Biochemist: Which surface of the target, an antibiotic biosynthesis monooxygenase, does this antibody Fv cover?

The target sequence is: MFLLVAHFRDDRPDGAAGTGEPEVPSPAELLAAAPECRWLRYARSTEDVRRRVLVAEFGTAADYRAALSPFHVRESVVPWLSTADVAWTGLSEVLLSADGGSVDRHVPTVDPDGG

The starting design is: VH: EVQLQQSGPELVQPGASVKISCKTSGYTFTKSYMHWVKQSHGKSLEWIGGINTVTGKPSYKQSFKDKATLTVDKSSSTAYMELNSLTSEDSAVYYCATDDTDYWGQGTLVTVSA VL: DILLTQSPAILSVSPGERVSFSCRASQSFLQLIHWFQQRINGSPRLLIEYVDKLQSGIPSRFSGSGSGTDFTLTINSVESEDIADYYCQQYFGISLTFGSGTKLEIK

Backbone model:
């Protein structure tokens, strides 16, 4: 179980307001529509309306890559993700999940240091 | 069997133009995006641009925007790249490749000599 | 800028040795890494797509791995036919970005 987290900063003076552009970017909607995407949240900070966060869940790292592989997704979603804050953006393996009082613990499957 | 057959080698003078063809077979041409890639002798691969084979809309790397022109002919399942105002720096092998980069042409050697 | 950094420029190994090729991406969420082999006078040949998916017809001695920004192509037991240049590549929207390549030599 893998979680994509991406942090964005909208540096436009008024954000999306006054431009006529949608509050939710179309790349976020394309990713949300991918069959491999279990759920997605695109949120605005309550402290700074220019700060945005994307959170999306995939079953495996391969599912995440499959979600991005169609041409129409790669064309818009990959460039959009590249505008994210690099230090706070990446794919993470879920260790703990909870849903309505049901708690699951997960054993990590990826070891970047080879253990 | 998917094949990308490119036109043969070109030996040309500085200032000339060449038009390279990439004829495809073994898949549906109009469901793909076609890439063009340059490789100078002993150097890495460099993306030139690509073309949507459905709409005919090209996209270019900025450094090639005034150098290359990409077109398609849907009736012959052929993509084309024209290089203009050739200089010795344009001497390279040029490849076409399918969208997923799983199929490549055999390459077209362009040699620009004074 | 999206950058793919390959190291080393040259690997020199004996037949039967395990060898690994390194590719470093500038951003950790960009896991659309492909690996190519190019033999002398040959066209690029796709070996691995999307980090770890082995292409049909490619020998099982080839494998890919990686996470974050660090990606690896591995040949378990090098054979003489593996003498080639190896490139990593990433999609960026409709454009392609290539690494500088690593040349594999057999001692």
């Amino acid at each position: 179980m893998f979680l994509l987290v991406a942090h964005f900063r909208d540096d436009r003076p008024d954000g999306a307001a006054g431009t006529g552009e949608p509050e939710v970017p179309s790349p976020a909607e394309l990713l949300a529509a991918a069959p491999e995407c279990r759920w997605l949240r695109y949120a605005r900070s309550t402290e700074d309306v220019r700060r945005r966060v994307l959170v999306a869940e995939f079953g495996t790292a391969a599912d995440y890559r499959a979600a991005l592989s169609p041409f129409h997704v790669r064309e818009s979603v990959v460039p959009w993700l590249s505008t994210a804050d690099v230090a706070w953006t990446g794919l993470s393996e879920v260790l703990l999940s909870a849903d309505g009082g049901s708690v699951d613990r997960h054993v990590p499957t990826v070891d970047p240091d080879g253990g | 069997e998917v094949q990308l057959q490119q036109s043969g080698p070109e030996l040309v003078q500085p200032g000339a133009s060449v038009k390279i063809s990439c004829k495809t077979s073994g898949y549906t041409f109009t469901k793909s995006y076609m890439h063009w890639v340059k490789q100078s002798h002993g150097k890495s691969l460099e993306w030139i641009g690509g073309i949507n084979t459905v709409t005919g809309k090209p996209s270019y790397k900025q450094s090639f925007k005034d150098k290359a022109t990409l077109t398609v002919d849907k009736s012959s399942s052929t993509a084309y790249m024209e290089l203009n105002s050739l200089t010795s720096e344009d001497s390279a092998v040029y490849y076409c490749a399918t969208d997923d980069t799983d199929y490549w042409g055999q390459g077209t050697l362009v040699t620009v000599s004074a | 800028d999206i950058l793919l950094t390959q190291s080393p420029a040259i690997l020199s190994v004996s037949p039967g040795e395990r060898v690994s090729f390194s590719c470093r991406a500038s951003q950790s969420f960009l896991q659309l890494i492909h690996w190519f082999q190019q033999r002398i006078n040959g066209s690029p040949r796709l070996l691995i797509e999307y980090v770890d998916k082995l292409q049909s017809g490619i020998p099982s001695r080839f494998s890919g791995s990686g996470s974050g920004t660090d990606f690896t192509l591995t040949i378990n037991s090098v054979e003489s036919e593996d003498i080639a240049d190896y490139y990593c590549q990433q999609y960026f929207g409709i454009s392609l970005t290539f690494g500088s390549g690593t040349k594999l030599e057999i001692k």

Structural biologist: A mostly helical patch, with two arginines, R65 and R74, among hydrophobic residues such as L68, F71, V78 and L81. All structures and effects of substitutions here are inferred from computation, not measured. Binder residues carry VH or VL and are numbered sequentially along each chain; the others are the target's. Each trial builds on the best design so far, the template.

Biochemist: What does VH Y33G/D99E with VL Q31E/G93F do?

Structural biologist: It is predicted to diminish binding. In the template, VH Y33 rests against F71, VH D99 forms a salt bridge with R74, VL Q31 hydrogen-bonds to R65, and VL G93 grazes the helix. The variant cannot be placed reliably, so its contacts are unknown and no single substitution takes the blame.

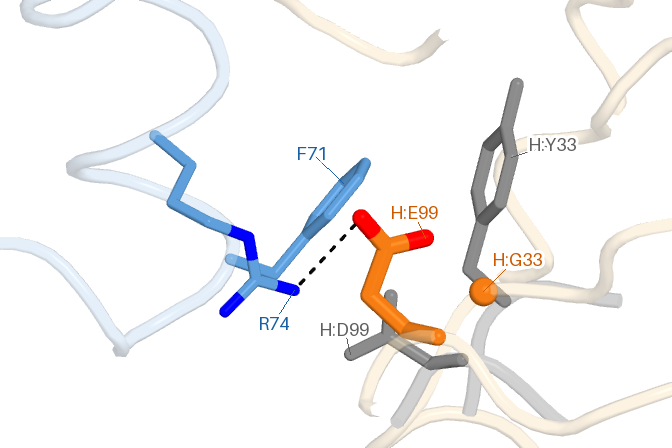
VH D99E and Y33G near the target's F71 and R74, with old side chains gray, new ones orange and target residues blue. Throughout, dashed lines are the polar contacts of just the one model drawn; some don't hold up in repeat predictions, and the text doesn't count them.

Biochemist: And VH Y33F with VL S28P/L32S/Y50A?

Structural biologist: Predicted binding is about the same, so the template stays. VH F33 still meets F71, and VL P28 trades a hydrogen bond to T89 for contact with V86. The small VL S32 and VL A50 give up their predecessors' hold on L68, S69 and R74 and only brush R65. The binder shifts, losing the VL D52 salt bridge to R65 while VH N52 reaches F71 and VL Q31 reaches L68 and V78, which may compensate.

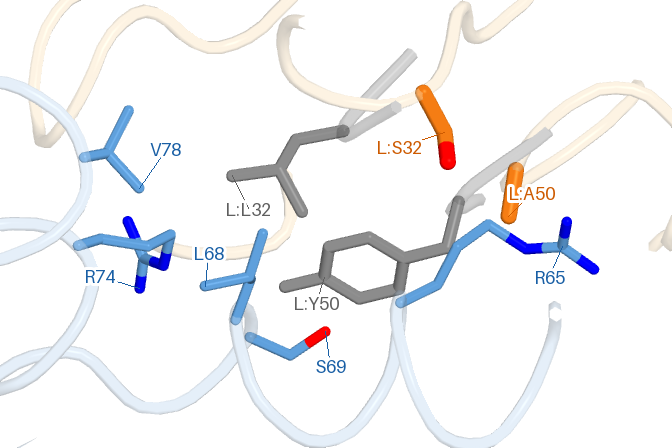
VL Y50A and L32S with the target's R65, L68, S69, R74 and V78.

Biochemist: What about VL F29D/F92Q?

Structural biologist: Binding is expected to diminish. In the template, VL F29 lies against L81, S82 and T89, and VL F92 against P79 and S82. No dependable pose emerges for the variant, but charged or polar groups are plausibly poor replacements for rings beside leucine and proline.

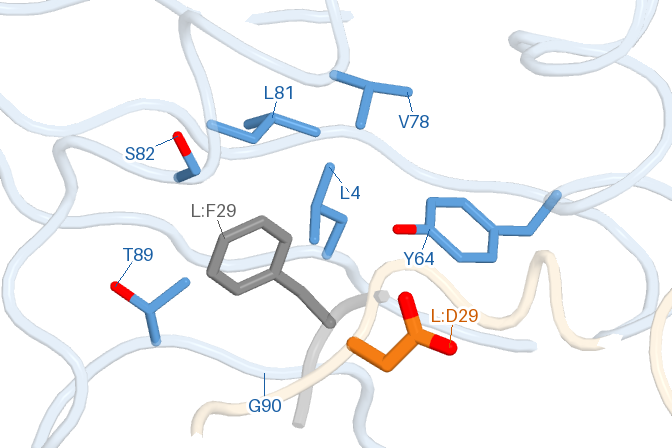
VL F29D, overlaid on the template's pose, among Y64, L81, S82 and T89.

Biochemist: How does VH D100V fare?

Structural biologist: It leaves predicted binding essentially unchanged and is not kept. The aspartate pairs with R74, whereas valine hardly reaches it. That salt bridge seems dispensable, perhaps because VH D99 also offers R74 a negative charge.

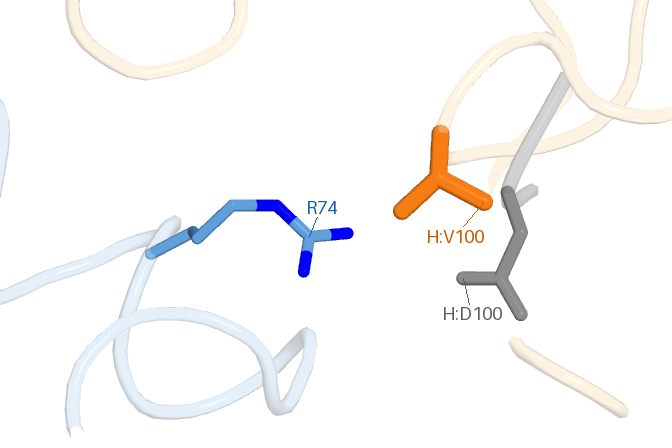
VH D100V beside R74.

Biochemist: And VH D99I with VL D52G?

Structural biologist: The pair diminishes predicted binding. It removes two acidic partners, VH D99 for R74 and VL D52 for R65, and leaves the binder's position uncertain. At least one of these aspartates probably matters, though this trial cannot say which.

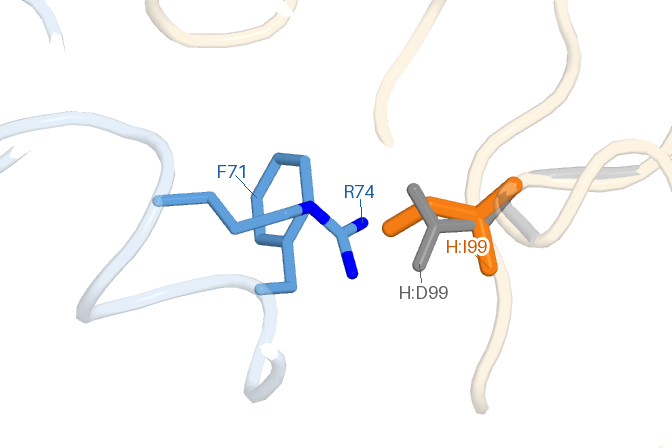
VH D99I, overlaid on the template's pose, near F71 and R74.

Biochemist: What comes of VL V51E/Y91S?

Structural biologist: Computed binding holds level, and the template stands. VL E51 keeps the valine's contact with R65 and adds a salt bridge, but VL S91 loses the tyrosine's packing against R74. Nearby, VL Q31 lets go of R65 while VL L30 gains L81. The gains and losses may cancel.

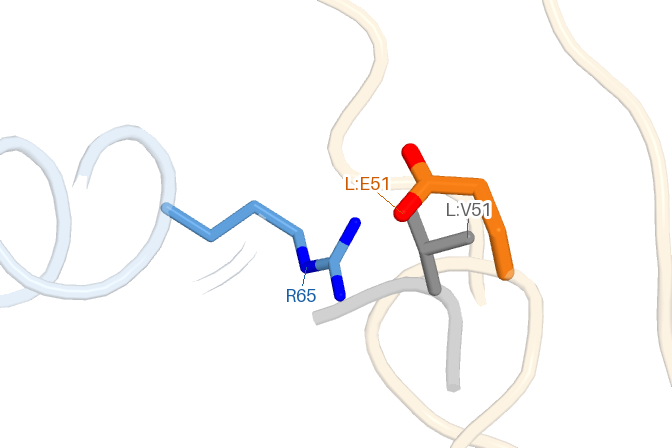
VL V51E beside R65.

Biochemist: What happens with VL F29V alone?

Structural biologist: It is predicted to diminish binding. The phenylalanine spans L81, S82 and T89 and has a backbone hydrogen bond with Y64; with valine, no convincing arrangement appears. Since valine is also hydrophobic, I infer that the site needs the ring's size or shape, which aspartate lacks too.

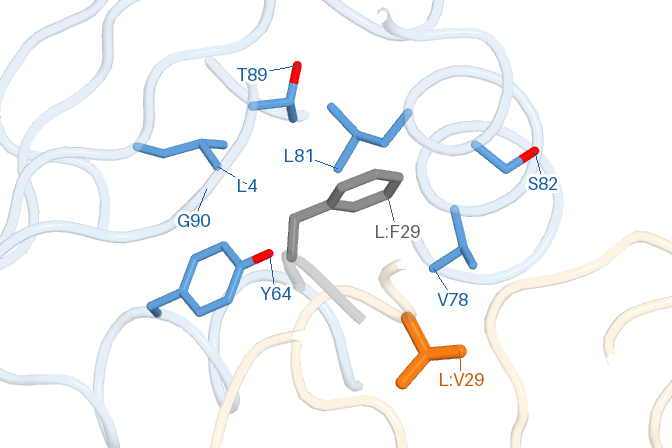
VL F29V, overlaid on the template's pose, among Y64, L81, S82 and T89.

Biochemist: And VH Y33N with VL S28D/V51L/G93F?

Structural biologist: Modelled binding diminishes. The first three replace residues that touch F71, T89 and R65, respectively, and the fourth puts a ring where glycine lies close to R74, E75, V78 and P79. Crowding there is plausible, but without a trustworthy structure the cause stays open.

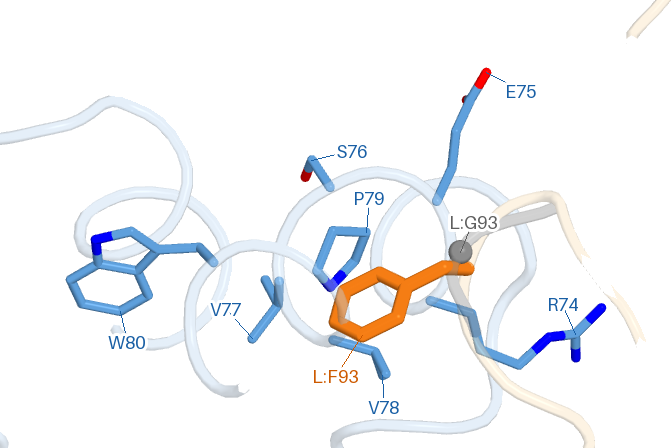
VL G93F, overlaid on the template's pose, beside the stretch from R74 to W80.

Biochemist: What does VL L30I/Y91L do?

Structural biologist: It is predicted to boost binding, and both substitutions enter the template. VL L30 only skims V78, whereas isoleucine, branched nearer the backbone, settles against V78 and L81. VL L91 preserves the contact with R74. In addition, VL F92 gains V78 and the VL G93 backbone hydrogen-bonds to R74, although VL Q27 loosens from V86. A closer hydrophobic fit probably helps, but the credit belongs to the pair.

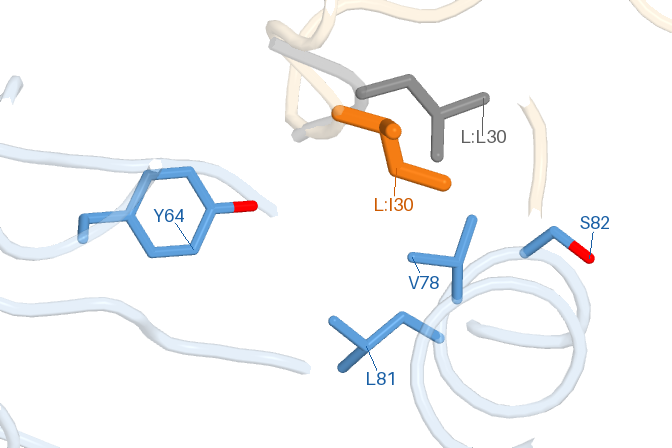
VL L30I with Y64, V78, L81 and S82.

Biochemist: How about VH Y33P with VL I30R/F92M/G93A?

Structural biologist: Predicted binding diminishes sharply. These take away the rings that meet F71, V78 and S82, put a charge where VL I30 touches V78 and L81, and add a methyl group where VL G93 bonds to R74. Any of them could hurt, and the variant's placement is too uncertain to tell which.

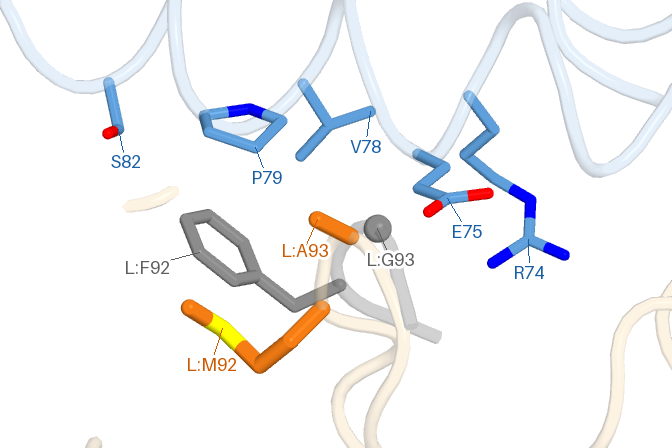
VL G93A and F92M near the target's R74, E75, V78, P79 and S82.

Biochemist: And VL Y50L?

Structural biologist: This boosts predicted binding and is carried forward. Leucine keeps the backbone hydrogen bond to R65 and the contact with S69, while the tyrosine's packing against R65 goes. No new contact appears, so the contacts do not explain the gain.

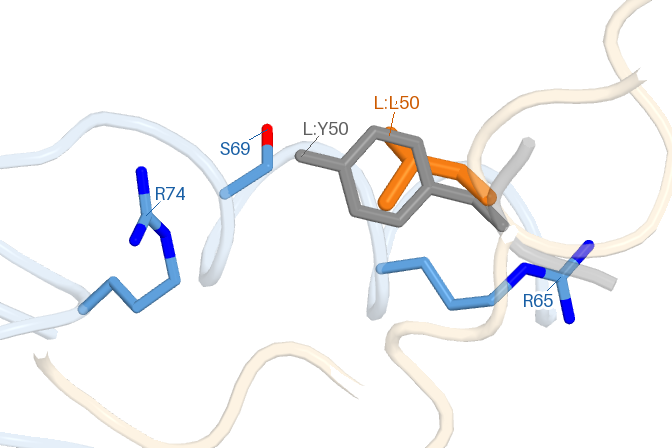
VL Y50L with R65, S69 and R74.

Biochemist: What about VL L50G at the same position?

Structural biologist: Binding is predicted to diminish greatly, so leucine stays. The backbone bond to R65 survives, but the S69 contact disappears, VL L32 leaves L68, and VH D100 loses its salt bridge to R74. The leucine side chain may brace its neighbours. Alanine is tolerated here in the earlier trial, though with other substitutions and a shifted binder, so the need for bulk may depend on context.

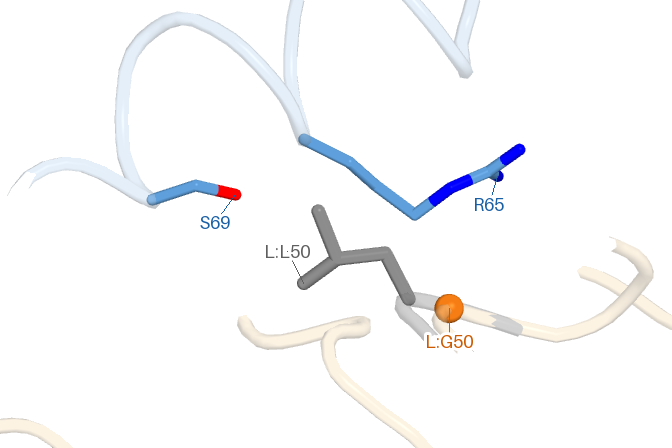
VL L50G beside R65 and S69.

Biochemist: How does VH D99K with VL S28G/Q31M/L91R fare?

Structural biologist: It strongly diminishes computed binding. VH K99 still touches F71 and makes a backbone hydrogen bond to R74, but its charge is reversed, and VL R91 puts a positive charge right beside R74. VL M31 loses the hydrogen bond to R65, and VL G28 loses a faint contact with T89. Repulsion around R74 is a likely contributor, though no substitution is isolated.

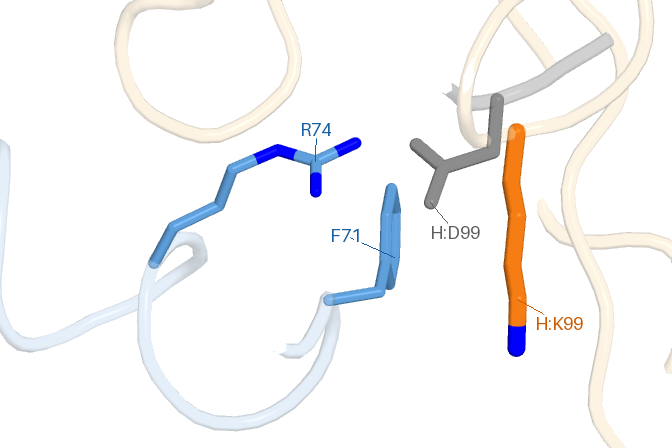
VH D99K near F71 and R74.

Biochemist: And VL Q31E by itself?

Structural biologist: It makes no clear difference to predicted binding and is not retained. Glutamate lies against R65 as glutamine does, swapping a hydrogen bond for a salt bridge. The cost of stripping water from a charge may offset the attraction.

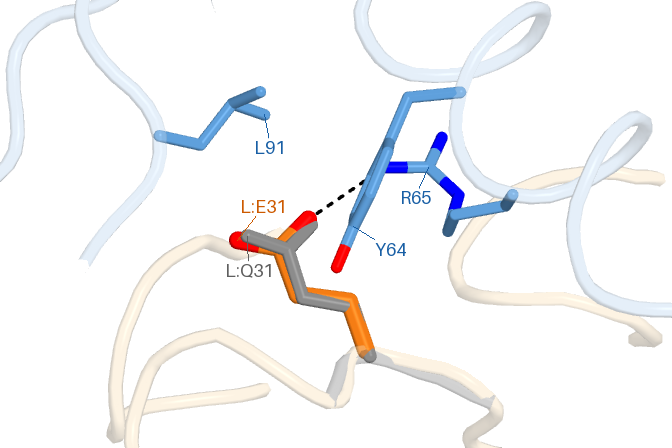
VL Q31E with the target's Y64, R65 and L91.

Biochemist: What does VH K31D/T53P with VL Q27M/Q31E do?

Structural biologist: The set is predicted to boost binding and becomes the template. VL M27 rests on S82, which glutamine only grazes, and VL E31 again pairs with R65. Meanwhile, VH D100 loses its bridge to R74 and VL F29 loses S82. Neither substituted VH position has a steady target contact before or after. Since VL Q31E alone is neutral, the gain presumably needs at least one of the others.

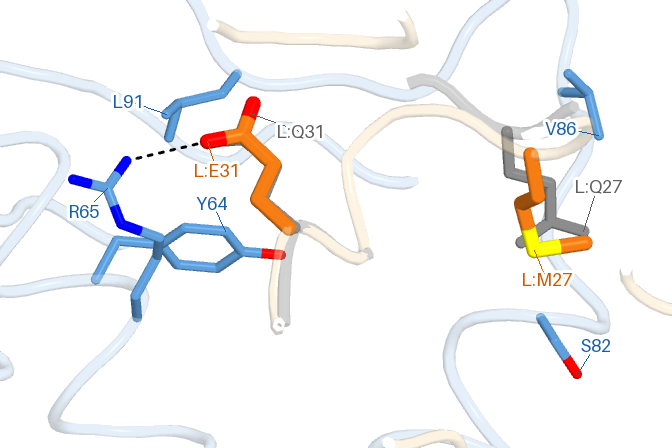
VL Q31E and Q27M with the target's Y64, R65, S82 and V86.

Biochemist: Which design is best overall?

Structural biologist: That one, carrying VH K31D/T53P and VL Q27M/L30I/Q31E/Y50L/Y91L. Together these are predicted to boost binding greatly over the start, and the interface is modelled with confidence.

Its sequence is: VH: EVQLQQSGPELVQPGASVKISCKTSGYTFTDSYMHWVKQSHGKSLEWIGGINPVTGKPSYKQSFKDKATLTVDKSSSTAYMELNSLTSEDSAVYYCATDDTDYWGQGTLVTVSA VL: DILLTQSPAILSVSPGERVSFSCRASMSFIELIHWFQQRINGSPRLLIELVDKLQSGIPSRFSGSGSGTDFTLTINSVESEDIADYYCQQLFGISLTFGSGTKLEIK

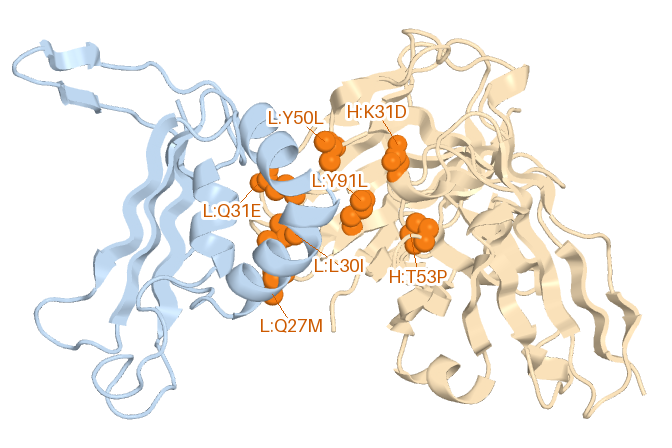
The final complex, with the target pale blue, the binder pale orange and side chains that differ from the start as orange spheres.

Biochemist: So what does this target want from a binder?

Structural biologist: The predictions favor hydrophobic packing, mostly from VL, with acidic partners for the arginines. That means a ring at VL 29 against L81 and T89, and leucine at VL 50 by R65 and S69. VL I30 on V78 and VL L91 on R74 are favored as a pair. The rings of VL F92 and VH Y33 cover V78 and F71, though neither is tested alone. VH D99 pairs with R74, and VL D52 and VL E31 with R65, but extra salt bridges bring no evident gain by themselves.

They disfavor shrinking VL 29 or putting glycine at VL 50. Less certainly, because the evidence comes from combined substitutions, they argue against replacing VH D99, enlarging VL G93, or placing positive charge near R74 or V78.